# Minibinder design against peptide-methionine (R)-S-oxide reductase

The binder covers a surface made mostly of loops on peptide-methionine (R)-S-oxide reductase from Endopterygota. Aromatic side chains, glycines and arginines lie there near a short, leucine-rich helix.

Target sequence: MSTNVCKDDLKIRLTPIQWYVTQEKGTERPFSGCYNKFNGKGTYCCIVCEQELFSSKTKYDSGCGWPAFNEVLDQGRVKLIKDTSLVGGNLLLLMTNPQMIRTEVTCSKCNAHLGHVFNDGPKPNKKRFCINSAAIDFHAETVNED

Starting minibinder, 84 residues: GEEALRREVRRRLEEQRRRLEASGPPNPYGYVFDPKRRQWYPVSLEELRVLIRMLDRGELSPEARRLLHERLPHMKTREEMARQ

Predicted complex (target, then binder):
Amino acid sequence: MSTNVCKDDLKIRLTPIQWYVTQEKGTERPFSGCYNKFNGKGTYCCIVCEQELFSSKTKYDSGCGWPAFNEVLDQGRVKLIKDTSLVGGNLLLLMTNPQMIRTEVTCSKCNAHLGHVFNDGPKPNKKRFCINSAAIDFHAETVNED
Amino acid sequence: GEEALRREVRRRLEEQRRRLEASGPPNPYGYVFDPKRRQWYPVSLEELRVLIRMLDRGELSPEARRLLHERLPHMKTREEMARQ
Repeated sequence: MSTNVCKDDLKIRLTPIQWYVTQEKGTERPFSGCYNKFNGKGTYCCIVCEQELFSSKTKYDSGCGWPAFNEVLDQGRVKLIKDTSLVGGNLLLLMTNPQMIRTEVTCSKCNAHLGHVFNDGPKPNKKRFCINSAAIDFHAETVNED
Repeated sequence: GEEALRREVRRRLEEQRRRLEASGPPNPYGYVFDPKRRQWYPVSLEELRVLIRMLDRGELSPEARRLLHERLPHMKTREEMARQ
């Protein structure tokens, strides 16, 4: 049995911003995403295939305008791809400085584009997974509501 | 000419650096839109400082200088991005 997702079904199911981000490698406008300032406890899953990706325990406020996580839930939940095509798109910083090459983060199960990872995050791992709200779906853990 | 472009790019970089410094700590960001890729890019205060140094050392290509010239006037602050 397959976990493959039909593109026609996705286009119907996903909102335009979700499609733009996950299928066209777009980036949502900074500060516009619903999870940017969100602090709920639970798990963030891929909007396309529902694979669990990040725990709320690793979410932090980087101030950059997108949800940020300092680590993935488990090794292998995402794929990291050096994105030389996006290097040209991040023009102000990358045309003359190769260390500014961005690393794309995709869902390992369905290849949906999620965002990028940087090395300026909190110790000890120094990773900042900068993830589009439109690429993820939050599932609350069962708790008494405050 | 090329020197006039370099001076104007430097002025624009310094202007944006000052705007970000005035916006307060920590680690303020500017935001630049690339319409070709339909993406916003964060630019930190430290990254602006790096670009100024590279410009002063002649390390930016003519293409990079033209692109900075075009994009820097449209950089938005955190507050401007929040207001839309």

All structures and changes in binding described here are computational predictions, not observations. Target residues are labelled as such, and all others belong to the binder.

## Round 1

Y29->S/Q39->R/L67->E alters both strands and helix 3. Y29 rests on target G63 and C64, Q39 hydrogen-bonds to the target K25 backbone, and L67 meets target L91.

The variant comes out behind the start in the prediction. Lost aromatic or hydrophobic packing may contribute, but the substitutions cannot be separated.

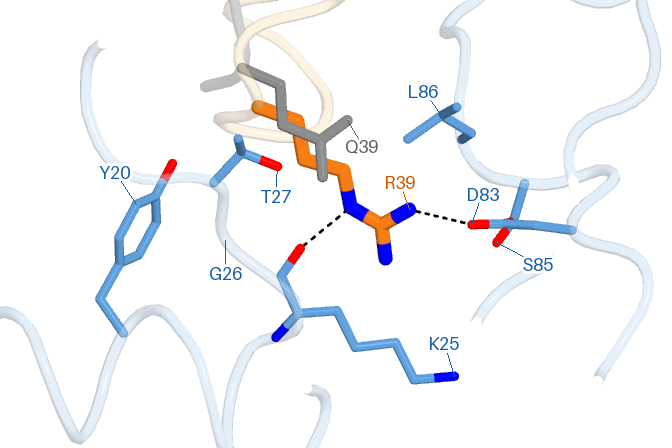
Q39->R near target Y20, K25 and T27, with the old side chain gray, the new one orange and target residues blue. Throughout, dashed lines are the polar contacts of just the one model drawn; the discussion ignores those that don't recur across predictions.

## Round 2

R37->L/R38->K/P42->Q changes strand 2 and the preceding loop. R37 bonds to the target S85 backbone, R38 contacts target Y20 and forms a salt bridge with target E24, and P42 lies against target W66.

This design comes out ahead in the prediction and is carried forward. L37 meets target V87, K38 has no stable partner, and A64 gains contact with target L94. Q42 stays against target W66 and adds a hydrogen bond to target R128, which may help offset the lost salt bridge.

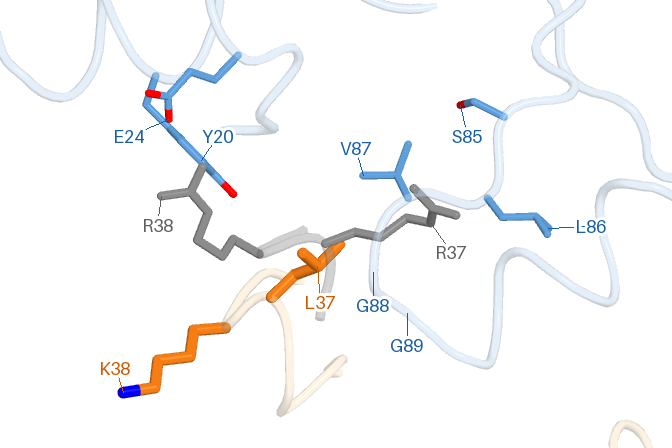
R37->L/R38->K near target Y20, E24, S85 and V87.

## Round 3

In Y31->M/W40->Y/E47->W, strand 1 residue Y31 starts among target P30, F31, C64 and W66, bonded to the target C64 backbone. W40 touches target P30, and E47, in helix 2, target M100.

The prediction puts the variant far behind. Methionine has neither tyrosine's ring nor its hydroxyl, one plausible cause.

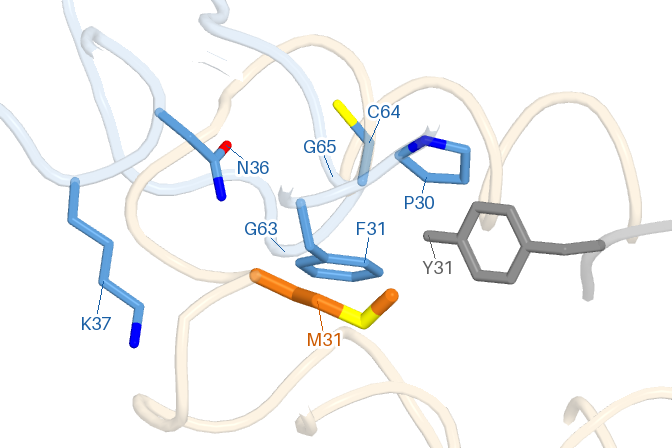
Y31->M, overlaid on the earlier pose, near target P30, F31 and C64.

## Round 4

Y31->F/L37->F/L51->V/L60->W replaces the same tyrosine, the loop leucine on target V87, and two leucines without lasting target contact.

The result is far behind in the prediction. Phenylalanine keeps the ring but cannot hydrogen-bond to target C64, so the hydroxyl may matter, although other substitutions could be responsible.

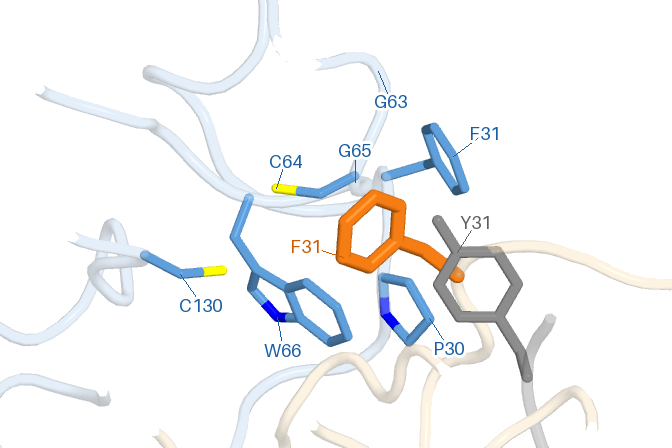
Y31->F, overlaid on the earlier pose, near target F31, C64 and W66.

## Round 5

Y31->K/Q39->N/R78->K/Q84->Y changes Y31 along with Q39, now bonded to target Y20 and T27. R78, in helix 4, lies on target F31 and G63, and Q84 bonds to target R29.

It falls far behind in the prediction. Lysine probably suits Y31's largely nonpolar surroundings poorly, and asparagine may be too short for Q39's bonds.

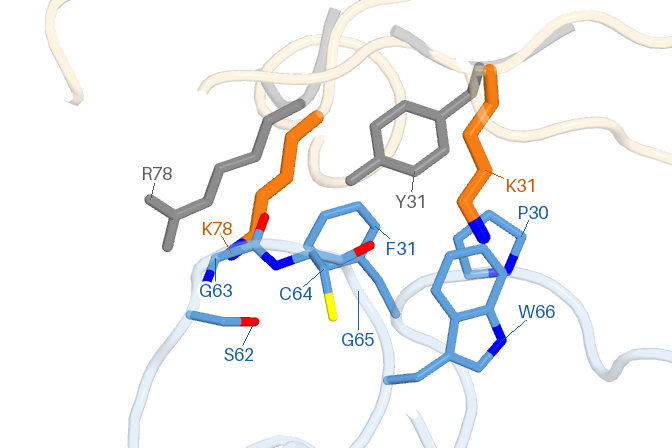
Y31->K/R78->K, overlaid on the earlier pose, near target F31, G63 and W66.

## Round 6

L37->K/Y41->I/Q42->P/E47->D replaces residues touching target V87, L91, W66 and M100, respectively.

The variant comes out behind in the prediction, with no reliable bound arrangement. Restoring proline removes the amide that bonds to target R128, a possible cost.

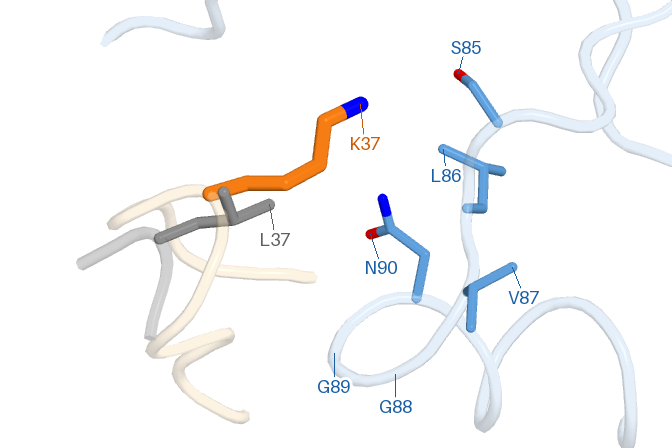
L37->K near target S85, V87 and G89.

## Round 7

In P26->A/Y41->L/L67->F, loop residue P26 initially grazes target S62 and G63, Y41 rests on target L91, and L67 brushes target N90 and L91.

Predicted binding drops far behind the best design so far. These modest contacts do not explain so large a loss.

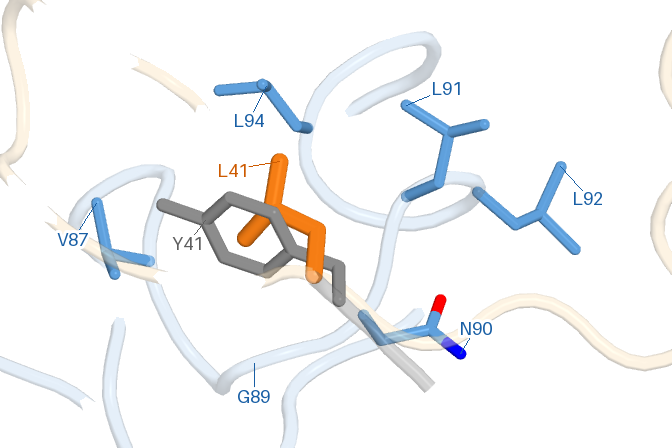
Y41->L near target N90, L91 and L92.

## Round 8

N27->L/Y29->N/L60->I/A82->L includes Y29, which lies against target G63 and C64 and hydrogen-bonds to target D120 and R128. N27 skims target G63, A82 skims target F31, and L60 has no regular partner.

The prediction leaves this variant far behind. Asparagine probably cannot reach the charged pair as tyrosine does, consistent with the result for serine in round 1.

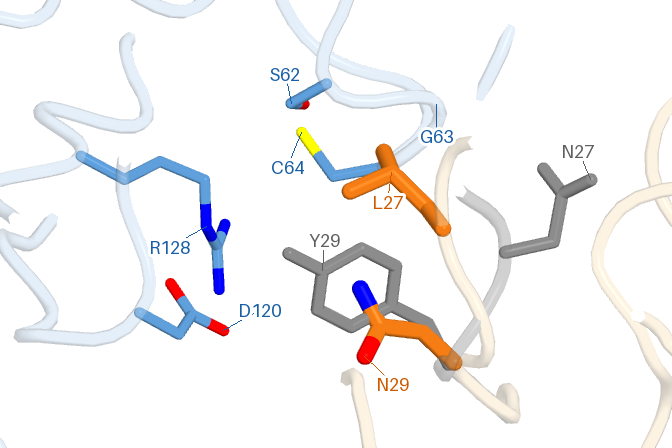
Y29->N/N27->L, overlaid on the earlier pose, near target C64, D120 and R128.

## Round 9

D34->H/V43->A/M54->Y spans both strands and helix 2. D34 lightly touches target G88 through N90, M54 grazes target N97, and V43 makes no consistent contact.

This combination lands far behind in the prediction. The contacts offer no clear reason.

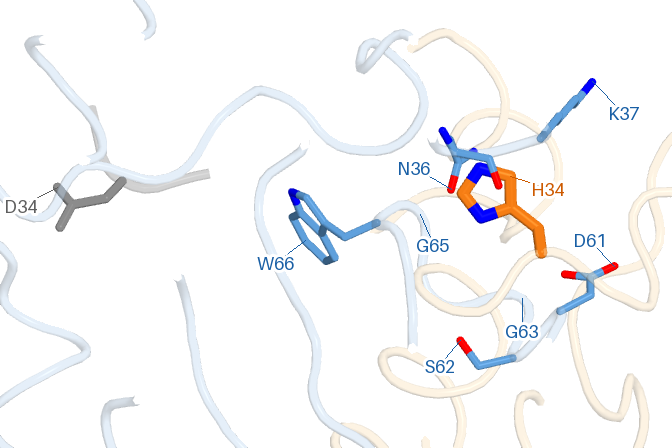
D34->H, overlaid on the earlier pose, with target D61, G63 and W66.

## Round 10

Q39->E/Q42->R/A64->Q/R71->H replaces the strand 2 glutamines bonded to target Y20, T27 and R128. In helix 3, A64 meets target L94 and R71 brushes target N90.

The variant comes out far behind in the prediction. Arginine at 42 may be repelled by target R128, and glutamate at 39 loses glutamine's ability to donate hydrogen bonds.

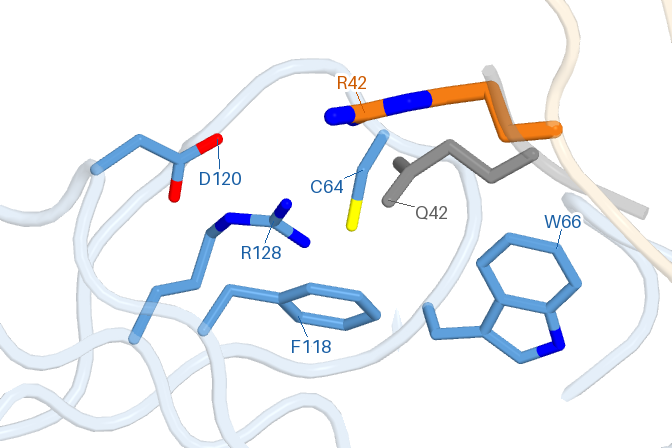
Q42->R near target W66, D120 and R128.

## Round 11

Before N27->K/L37->K/K38->R/L67->A, N27 grazes target G63, L37 rests on target V87, K38 lacks a stable partner, and L67 skims target N90 and L91.

The set moves ahead in the prediction and becomes the best design so far. K27 bonds to the target D120 backbone, and K37's backbone bonds to target Y20, while R38 and A67 make no lasting contact. The new bonds may explain the gain, perhaps helped by lysine's charge near target D120.

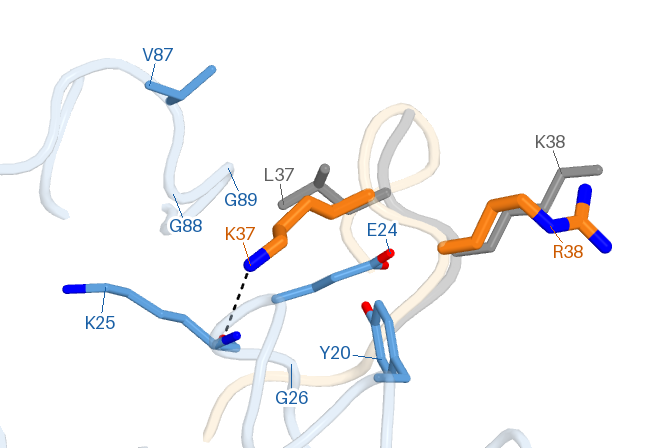
L37->K/K38->R near target Y20, E24 and V87.

## Round 12

K37->R/W40->Y/S44->M changes the lysine whose backbone bonds to target Y20, the tryptophan on target P30, and a strand 2 serine with no steady partner.

In the prediction it finishes far behind. The cause is unclear, since arginine could keep a backbone bond and tyrosine still offers a ring.

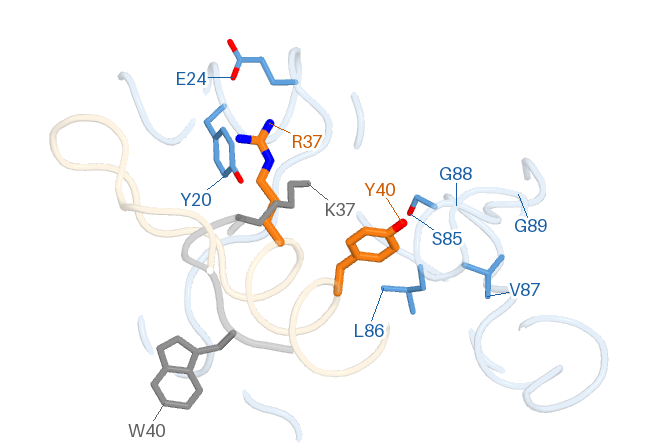
K37->R/W40->Y with target Y20, E24 and V87.

## Round 13

Y41->I changes a strand 2 tyrosine that by now has no consistent target contact.

The substitution comes out ahead in the prediction and is kept. I41 settles against target N90, and P26 against target S62. A compact, beta-branched side chain favors strands and may fit this loop better. Round 6 also included it, so that loss probably reflects the accompanying substitutions or the different background.

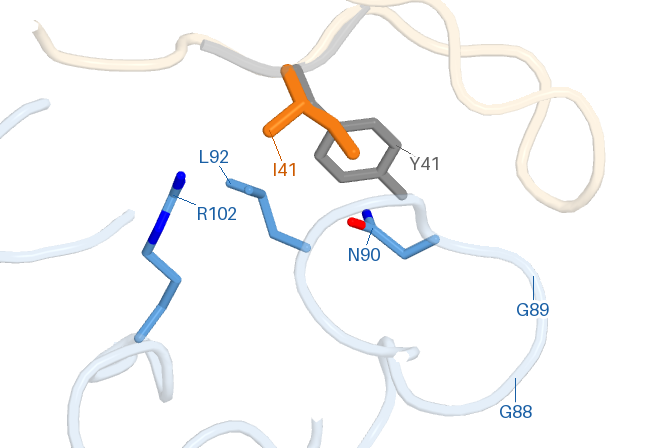
Y41->I near target N90, L92 and R102.

## Round 14

W40->Y/A67->E/R78->Q replaces W40 on target P30, A67 in light contact with target L91, and R78 on target F31.

The prediction places it ahead, and all three substitutions are retained. Y40 still covers target P30, E67 only brushes target G89 through L91, and P26 loses its packing against target S62. Q78 stays on target F31 and adds a hydrogen bond to the target G63 backbone, a plausible source of the gain. Tyrosine at 40 is tolerated here, despite rounds 3 and 12.

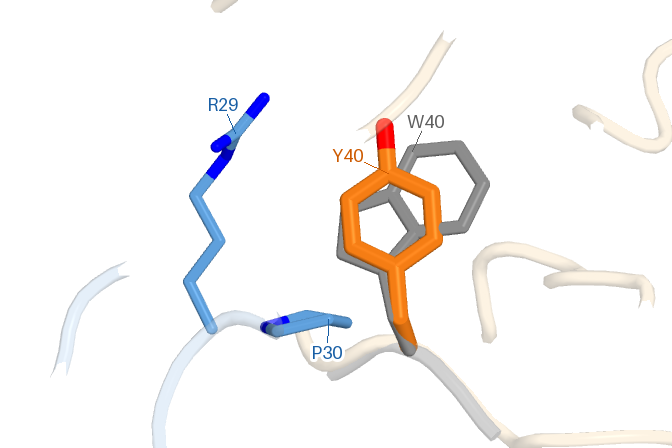
W40->Y near target R29 and P30.

## Round 15

Q78->S shortens the helix 4 residue that contacts target F31 and the target G63 backbone.

This substitution alone puts the design far behind in the prediction. S78 still touches target F31 but loses the backbone bond, and a new bond from Q42 to the target C64 backbone does not compensate. Serine is probably too short to reach target G63.

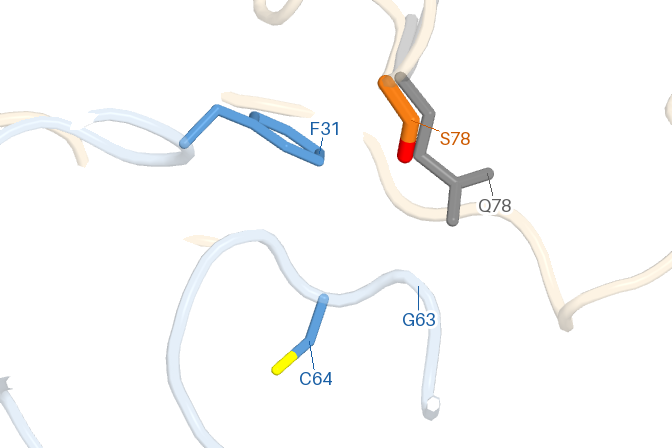
Q78->S near target F31, G63 and C64.

## Round 16

Y31->R/V50->K/L51->A replaces the tyrosine bonded to target C64 and two helix 2 residues lying against target M100, with V50 also on target Q99.

The variant trails far behind in the prediction. Adding charges at nonpolar contacts and shrinking L51 probably disrupts packing in both regions.

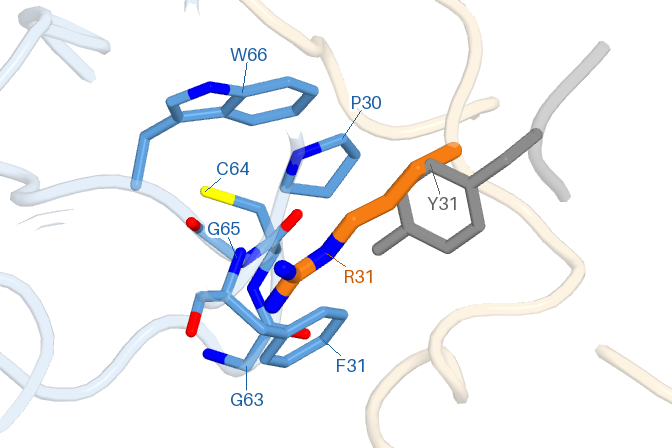
Y31->R, overlaid on the earlier pose, near target P30, F31 and W66.

## Round 17

In K36->S/V43->D/E63->T, loop residue K36 initially grazes target G88 and G89, V43 skims target R102, and E63, in helix 3, rests on target G89 and L93.

It comes out far behind in the prediction. Aspartate might attract target R102, but it favors strands much less than valine and may unsettle strand 2.

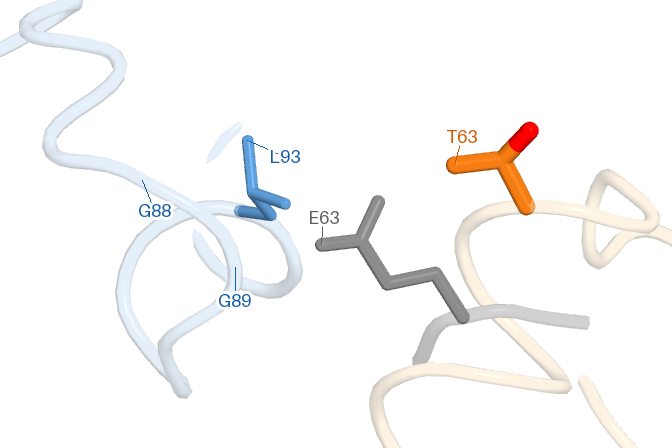
E63->T, overlaid on the earlier pose, near target G88, G89 and L93.

## What this target wants from a binder

The best design overall comes from round 14. It is far ahead of the start in the prediction, has a confidently modelled interface, and carries N27->K/R37->K/W40->Y/Y41->I/P42->Q/L67->E/R78->Q.

Final sequence: GEEALRREVRRRLEEQRRRLEASGPPKPYGYVFDPKKRQYIQVSLEELRVLIRMLDRGELSPEARRELHERLPHMKTQEEMARQ

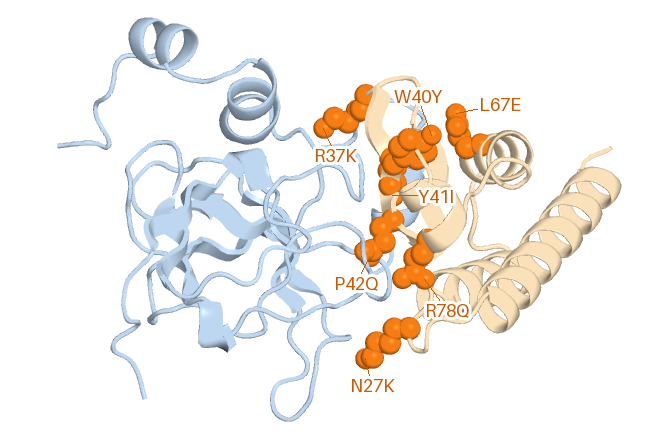
The final complex, with the target pale blue, the binder pale orange and side chains that differ from the start as orange spheres.

The predictions favor side chains that both pack and hydrogen-bond. Y29 reaches target D120 and R128, while Y31 lies among target P30, F31 and W66 and bonds to the target C64 backbone. Glutamine suits position 39 beside target Y20 and T27, position 42 beside target W66 and R128, and position 78 beside target F31 and G63.

Around these, the favored design has lysines at 27 and 37, an aromatic ring at 40, isoleucine at 41, and nonpolar residues at 50 and 51 against target M100. Only isoleucine over tyrosine at 41 and glutamine over serine at 78 rest on single substitutions, so the other preferences are less certain.

The predictions argue against shortening Q78 to serine and, more tentatively, against replacing Y29 or Y31, or placing charge at 39, 42 or 50.